# Shaping a minibinder against DNA-3-methyladenine glycosylase I

The target is DNA-3-methyladenine glycosylase I from Ferroacidibacillus organovorans.

Target sequence: MEHLLPLTSHANLAFRSDEQYFEMLTRVIFLTGFSAHVVNKRWSAFRTAFDFFALDAVASYDDERFEQLLSIQSGIVRNARKVKATIENAKRCIALRNHYGSLHAFFSDALCLDGEGAVKVFARTFAQMGESAALVFYHMLEREA

Starting binder sequence: MKYKAIAKVNIEYKGTEYLKALVEDEDGNFAAVFTALDEDGNSTAGFQFDSPGSESPIDEDAVEFTLLDAEDVKDIKAHPKDFEDAPIPF

Nothing here has been measured at the bench: all structures and effects on binding are a model's predictions.

## The surface around target F34

Would the binder mutations Y13F and T66A count as affinity-maturing? No, predicted affinity falls far below that of the starting design, our baseline. Binder T66, on strand 4, rests against target F34 and hydrogen-bonds to target N79; alanine only grazes them. Binder position 13 skims target S132 either way, so losing threonine is the likelier cause.

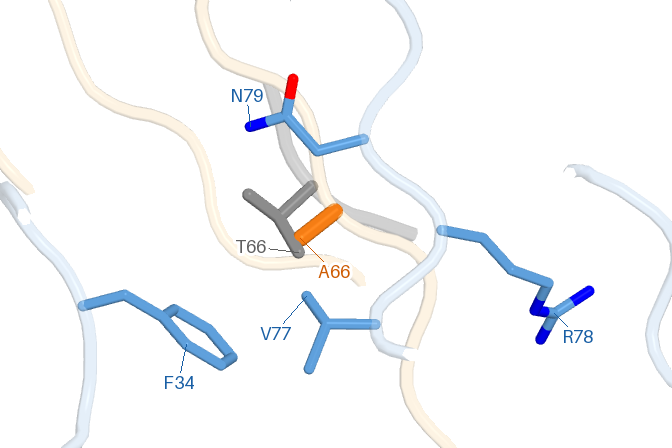
T66A, with the old side chain gray, the new one orange, and target F34, V77, R78 and N79 blue. Each close-up shows one of several predicted models, with close polar atoms joined by dashes; the text counts only contacts that most of the models share.

Would the L68W and A86S variant bind less well than the baseline? Yes, far less well in the model. Binder loop residue L68 touches target F34, and tryptophan also reaches target V38 and V77. In another binder loop, A86 lies against target G33 and F34, and serine hydrogen-bonds to their backbone. These added contacts do not explain the loss.

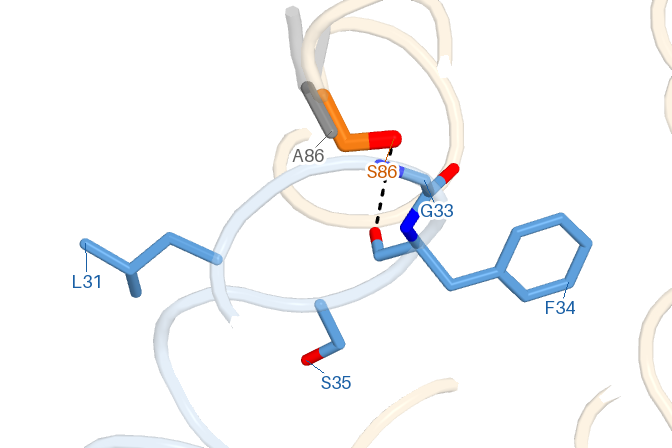
A86S beside target L31, G33, F34 and S35.

Would D75N with I76W tighten or loosen the grip on the target? The prediction is a much looser grip. On binder helix 1, D75 meets target H37 and forms a salt bridge with target K41, while I76 nestles against target F34 and V38. The variant cannot be placed reliably; lost charge, added bulk or both may be responsible.

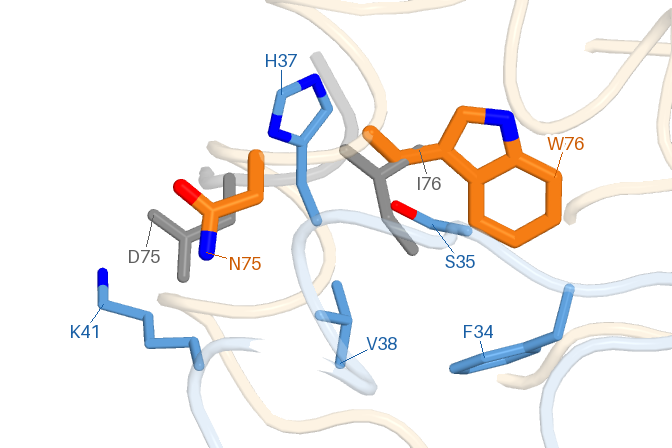
D75N and I76W with target F34, S35, H37, V38 and K41.

Would K20R with L68E mature affinity? No, computed affinity erodes sharply. Binder K20, on strand 2, only brushes target G33, whereas binder L68 gives target F34 a nonpolar partner. No dependable complex emerges, plausibly because a carboxylate suits that aromatic ring poorly.

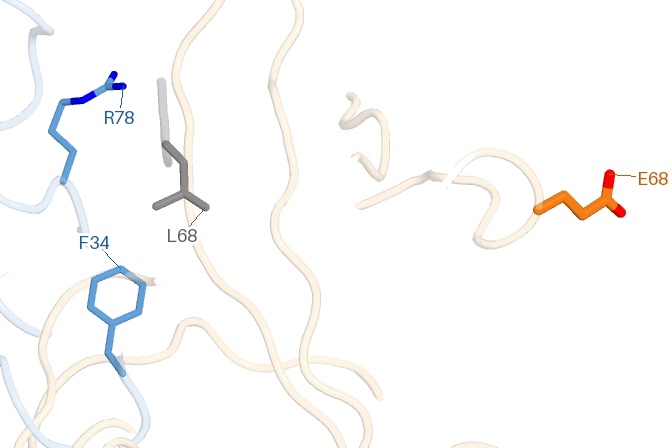
L68E, overlaid on the baseline pose, near target F34 and R78.

Would L68D with D82A bind more weakly than the baseline? Yes, it is predicted to bind far more weakly. An acid again replaces the leucine beside target F34, and binder helix 2 loses an aspartate that skirts target residues 34 to 37. The variant's placement is uncertain, and either mutation could contribute.

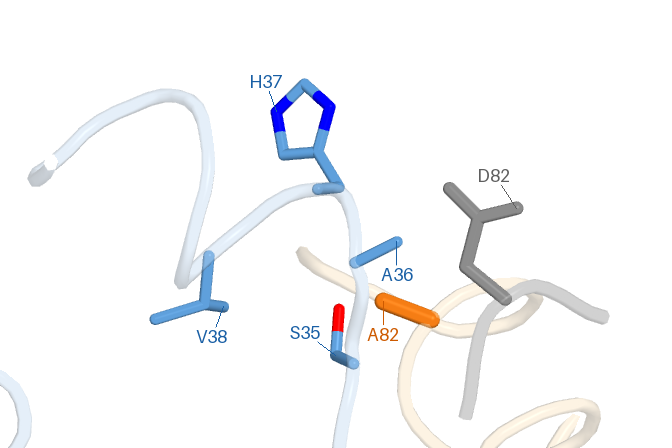
D82A, overlaid on the baseline pose, near target S35, A36, H37 and V38.

Would L67D with F83Y strengthen or weaken the hold? The model has it weakening greatly. Binder L67, on strand 4, pairs its backbone with that of target R78 and leans on that residue; binder F83, on helix 2, covers target F34 and S35. Aspartate might seem a natural partner for arginine, but it sacrifices nonpolar surface. With no trustworthy structure for the variant, that explanation remains a guess.

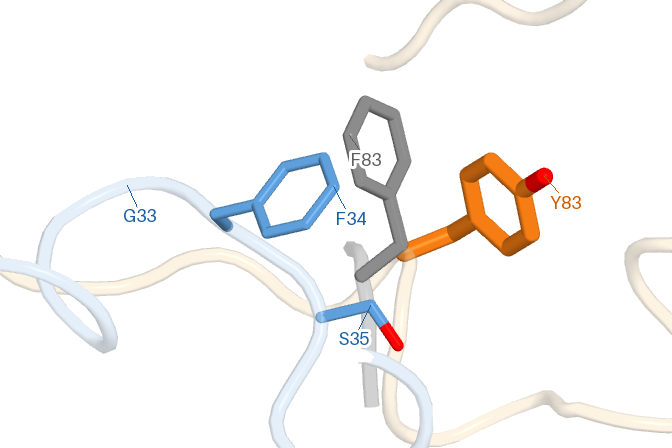
F83Y, overlaid on the baseline pose, near target G33, F34 and S35.

## The binder's helices and neighboring loops

Would F83M with A86L be an affinity-maturing change? No, predicted affinity stays about flat. Methionine gives up the ring's contacts with target F34 and S35, leucine only grazes target G33, and binder P87 loses its backbone bond to that glycine. New hydrogen bonds from binder H79 to target H37 and binder D82 to target S35 may compensate.

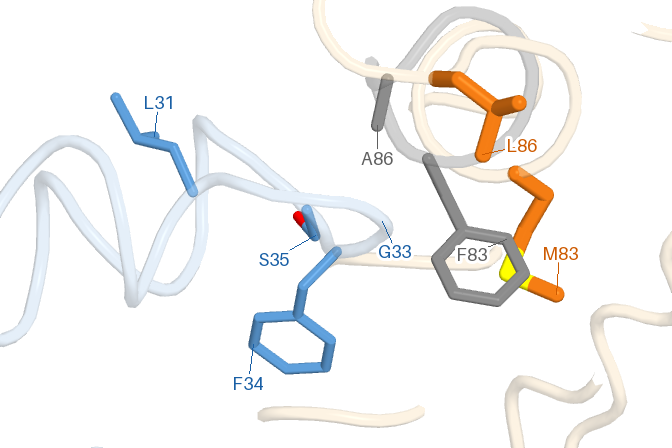
A86L and F83M with target L31, G33, F34 and S35.

Would the A62S and D75V variant bind less well? Yes, expected binding drops steeply. Binder loop residue A62 hardly reaches target R81, but valine at binder position 75 removes the charge that pairs with target K41. No reliable bound arrangement is found. Both trials replacing D75 fare badly, suggesting that its salt bridge matters, though neither isolates it.

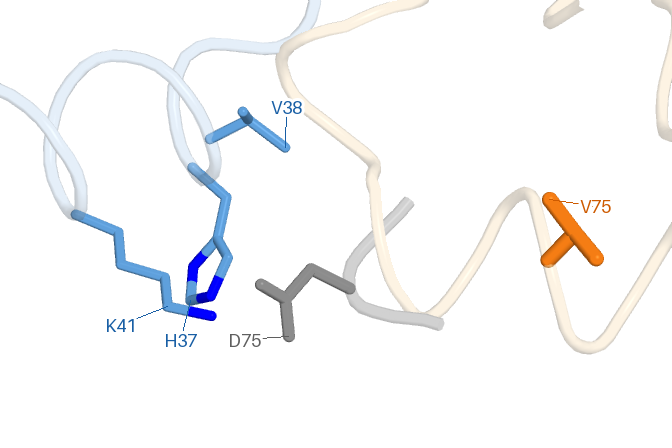
D75V, overlaid on the baseline pose, near target H37, V38 and K41.

Would D61E with A86V tighten or loosen the grip? Likely neither, according to the model. Binder loop position 61 goes from a backbone hydrogen bond with target R81 to a glancing touch, and position 86 loses its contacts with target G33 and F34. Binder P87 again loses its backbone bond while binder D82 settles against target S35, so this edge seems adaptable.

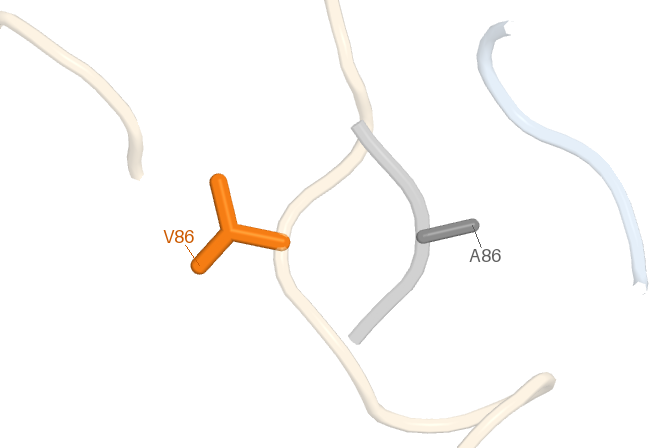
A86V, with the old binder overlaid on the new pose and no target residue near enough to draw.

Would F83W with I88V mature affinity? Yes, predicted affinity improves, and both mutations enter the baseline. Tryptophan keeps the contacts with target F34 and S35, perhaps covering them more fully with its larger ring. Binder loop position 88 stays in light contact near target T32 and S132. The tryptophan is a tempting explanation, but the pair is tested only together.

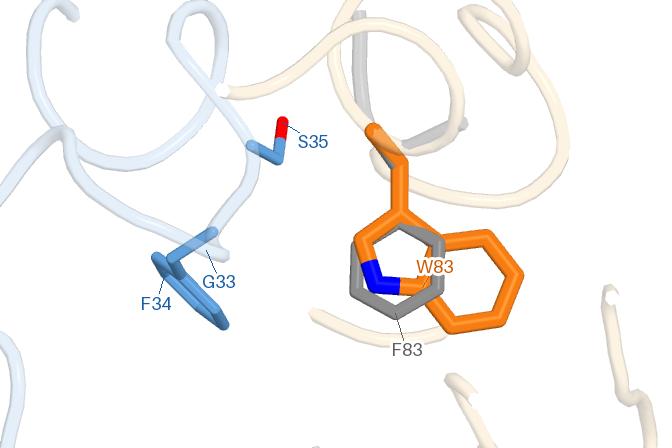
F83W beside target G33, F34 and S35.

Would K14D with Q48N bind less well than this new baseline? No, it is expected to bind about as well. Neither binder loop position makes lasting contact with the target before or after, which probably explains the indifference. Neither mutation is kept.

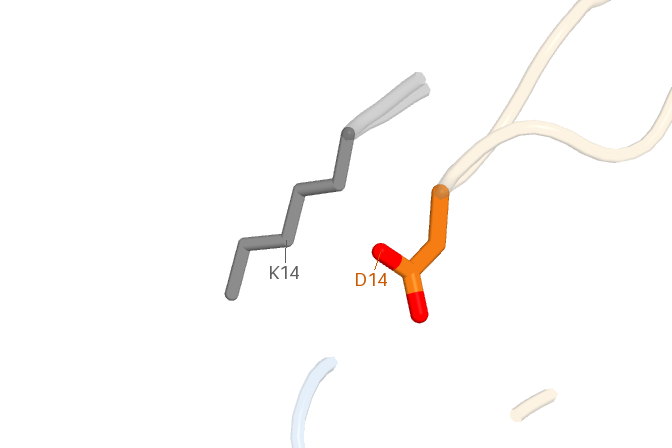
K14D, with no target residue near enough to draw.

Would L68E with D72E firm up or slacken the hold? The modelled hold slackens greatly. Binder D72, on helix 1, forms a salt bridge with target R42, and glutamate preserves that charge with a longer reach. The variant has no convincing placement, but suspicion falls more on L68E, which again swaps a nonpolar partner of target F34 for an acid.

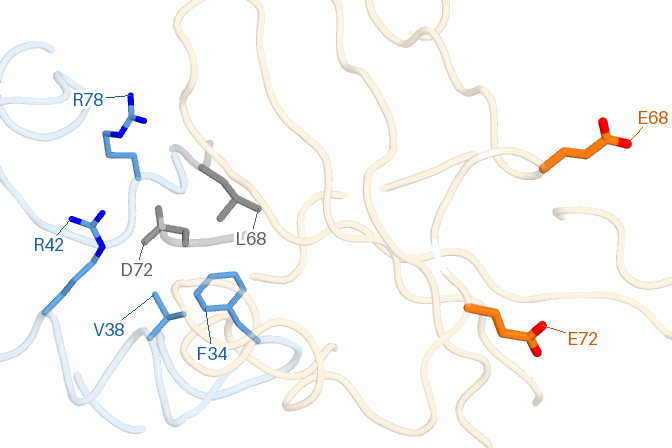
L68E and D72E, overlaid on the baseline pose, near target F34, V38, R42 and R78.

## The binder's strands and the contacts around them

Would the binder mutations F34Y and A62L count as affinity-maturing? No, computed affinity is roughly level, and the baseline stands. The binder's own F34, on strand 3, lies against target G33, as does tyrosine. Leucine at binder position 62, like alanine, merely brushes target R81.

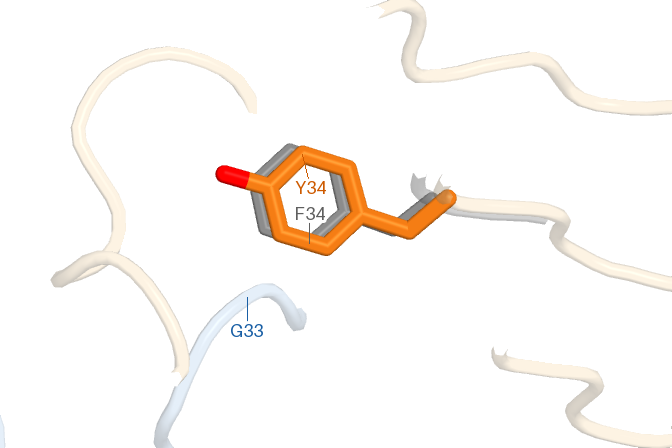
Binder F34Y beside target G33.

Would the F65Y and I76T variant bind less well? Yes, far less well by prediction. Binder F65, on strand 4, hydrogen-bonds to target N79 through its backbone, which tyrosine could also do. Threonine, however, brings a smaller, polar side chain to where binder I76 meets target F34, S35 and V38. That seems the likelier problem, although the variant's bound structure is unresolved.

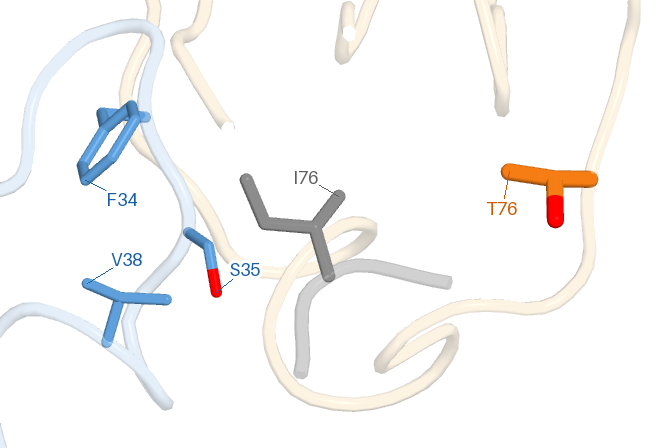
I76T, overlaid on the baseline pose, near target F34, S35 and V38.

Would F30Y with E64D tighten or loosen the grip? Tighten it, the model predicts, and both join the baseline. Binder position 30, on strand 3, has no consistent target contact in either form. On strand 4, binder E64 hydrogen-bonds to target N79 and Q128, while the shorter aspartate keeps only the N79 bond. The contacts leave this gain unexplained.

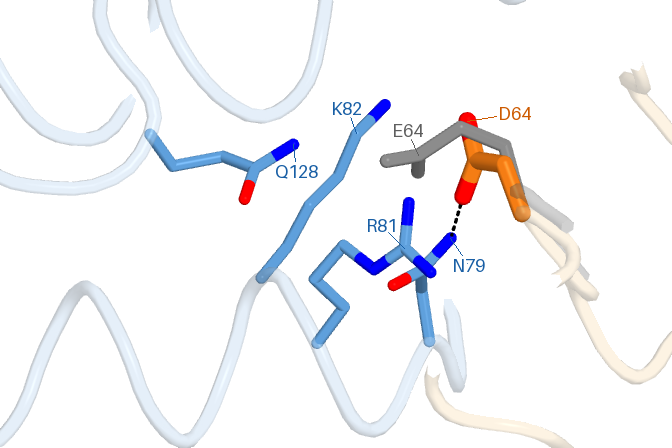
E64D with target N79, R81, K82 and Q128.

Would I76V with F90L mature affinity? No, predicted affinity holds about steady, and neither is carried forward. Valine touches target F34 and V38 more lightly than isoleucine, but remains nonpolar and compact, which may distinguish it from threonine and tryptophan. The binder's terminal residue 90 keeps its backbone-to-backbone bond with target S132 with either side chain.

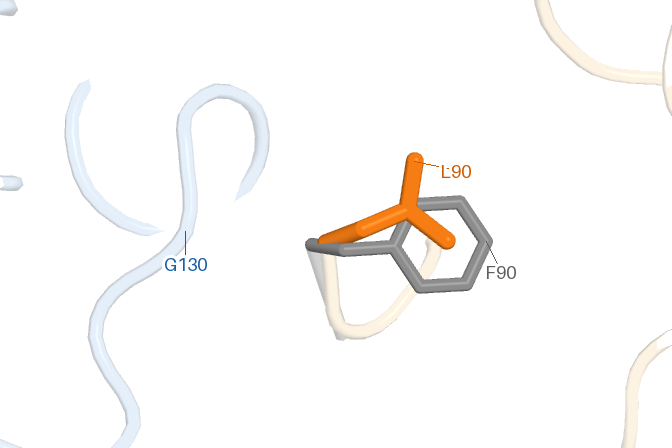
F90L near target G130.

Would A32V with D82N bind less well than the baseline? Yes, the computed loss is large. Binder position 32, on strand 3, still meets target F34, and binder position 82 still rests on target H37, so the contacts offer no clear cause. Crowding by valine or loss of the aspartate's charge is possible.

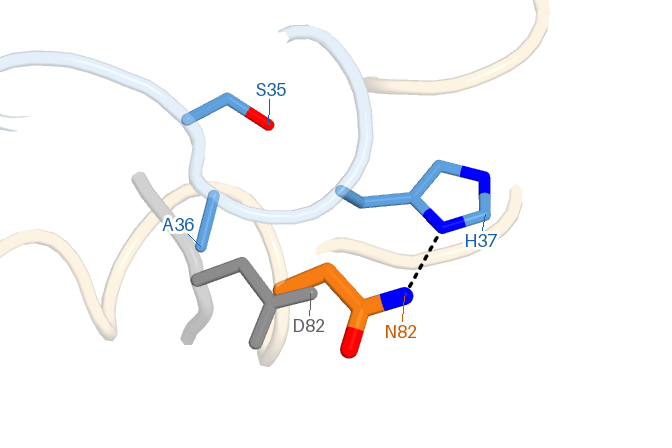
D82N beside target S35, A36 and H37.

Would D61Y with L68F strengthen or weaken the grip? It is predicted to weaken severely. In the baseline, binder D61 bonds through its backbone to target R81 and binder L68 adjoins target F34; the variant cannot be positioned with confidence. Every replacement of L68, aromatic or acidic, accompanies a large loss, hinting that leucine's shape matters as well as its nonpolar character.

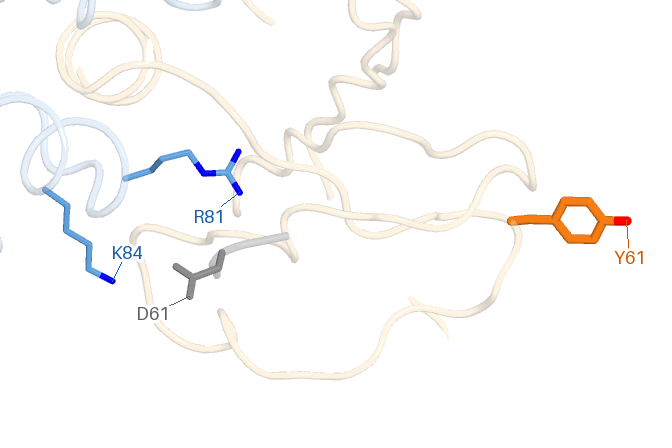
D61Y, overlaid on the baseline pose, near target R81 and K84.

## The whole interface

The best design carries F30Y, E64D, F83W and I88V, and is predicted to bind far better than the start.

Final binder sequence: MKYKAIAKVNIEYKGTEYLKALVEDEDGNYAAVFTALDEDGNSTAGFQFDSPGSESPIDEDAVDFTLLDAEDVKDIKAHPKDWEDAPVPF

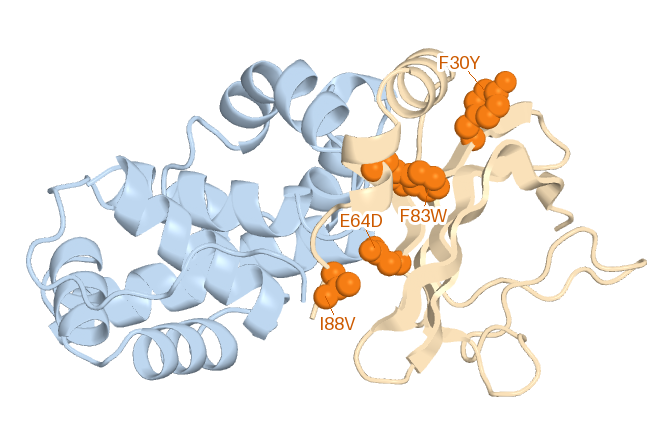
The final complex, with the target pale blue, the binder pale orange and side chains that differ from the start as orange spheres.

The predictions favor a fitted, largely nonpolar cradle for target F34, built from binder A32, T66, L68, I76, W83 and A86. They favor keeping alanine at 32, threonine at 66, leucine at 68 and isoleucine or valine at 76. Tryptophan suits 83, at least alongside V88, while 86 tolerates larger nonpolar side chains.

Around this cradle, they favor acids facing the target's basic residues: binder D69 and D72 for target R42, and binder E71 and D75 for target K41. Binder D82 sits by target H37, and the short polar side chains of binder D64 and T66 hydrogen-bond to target N79. The binder's backbone at L67, P87 and F90 pairs with target R78, G33 and S132, respectively.

Because every trial pairs mutations, advice on single positions is an inference. With that caution, the predictions favor avoiding acids or aromatic rings at binder position 68, polar or very bulky residues at 76, removal of the hydroxyl at 66, and loss of negative charge at 75 or 82.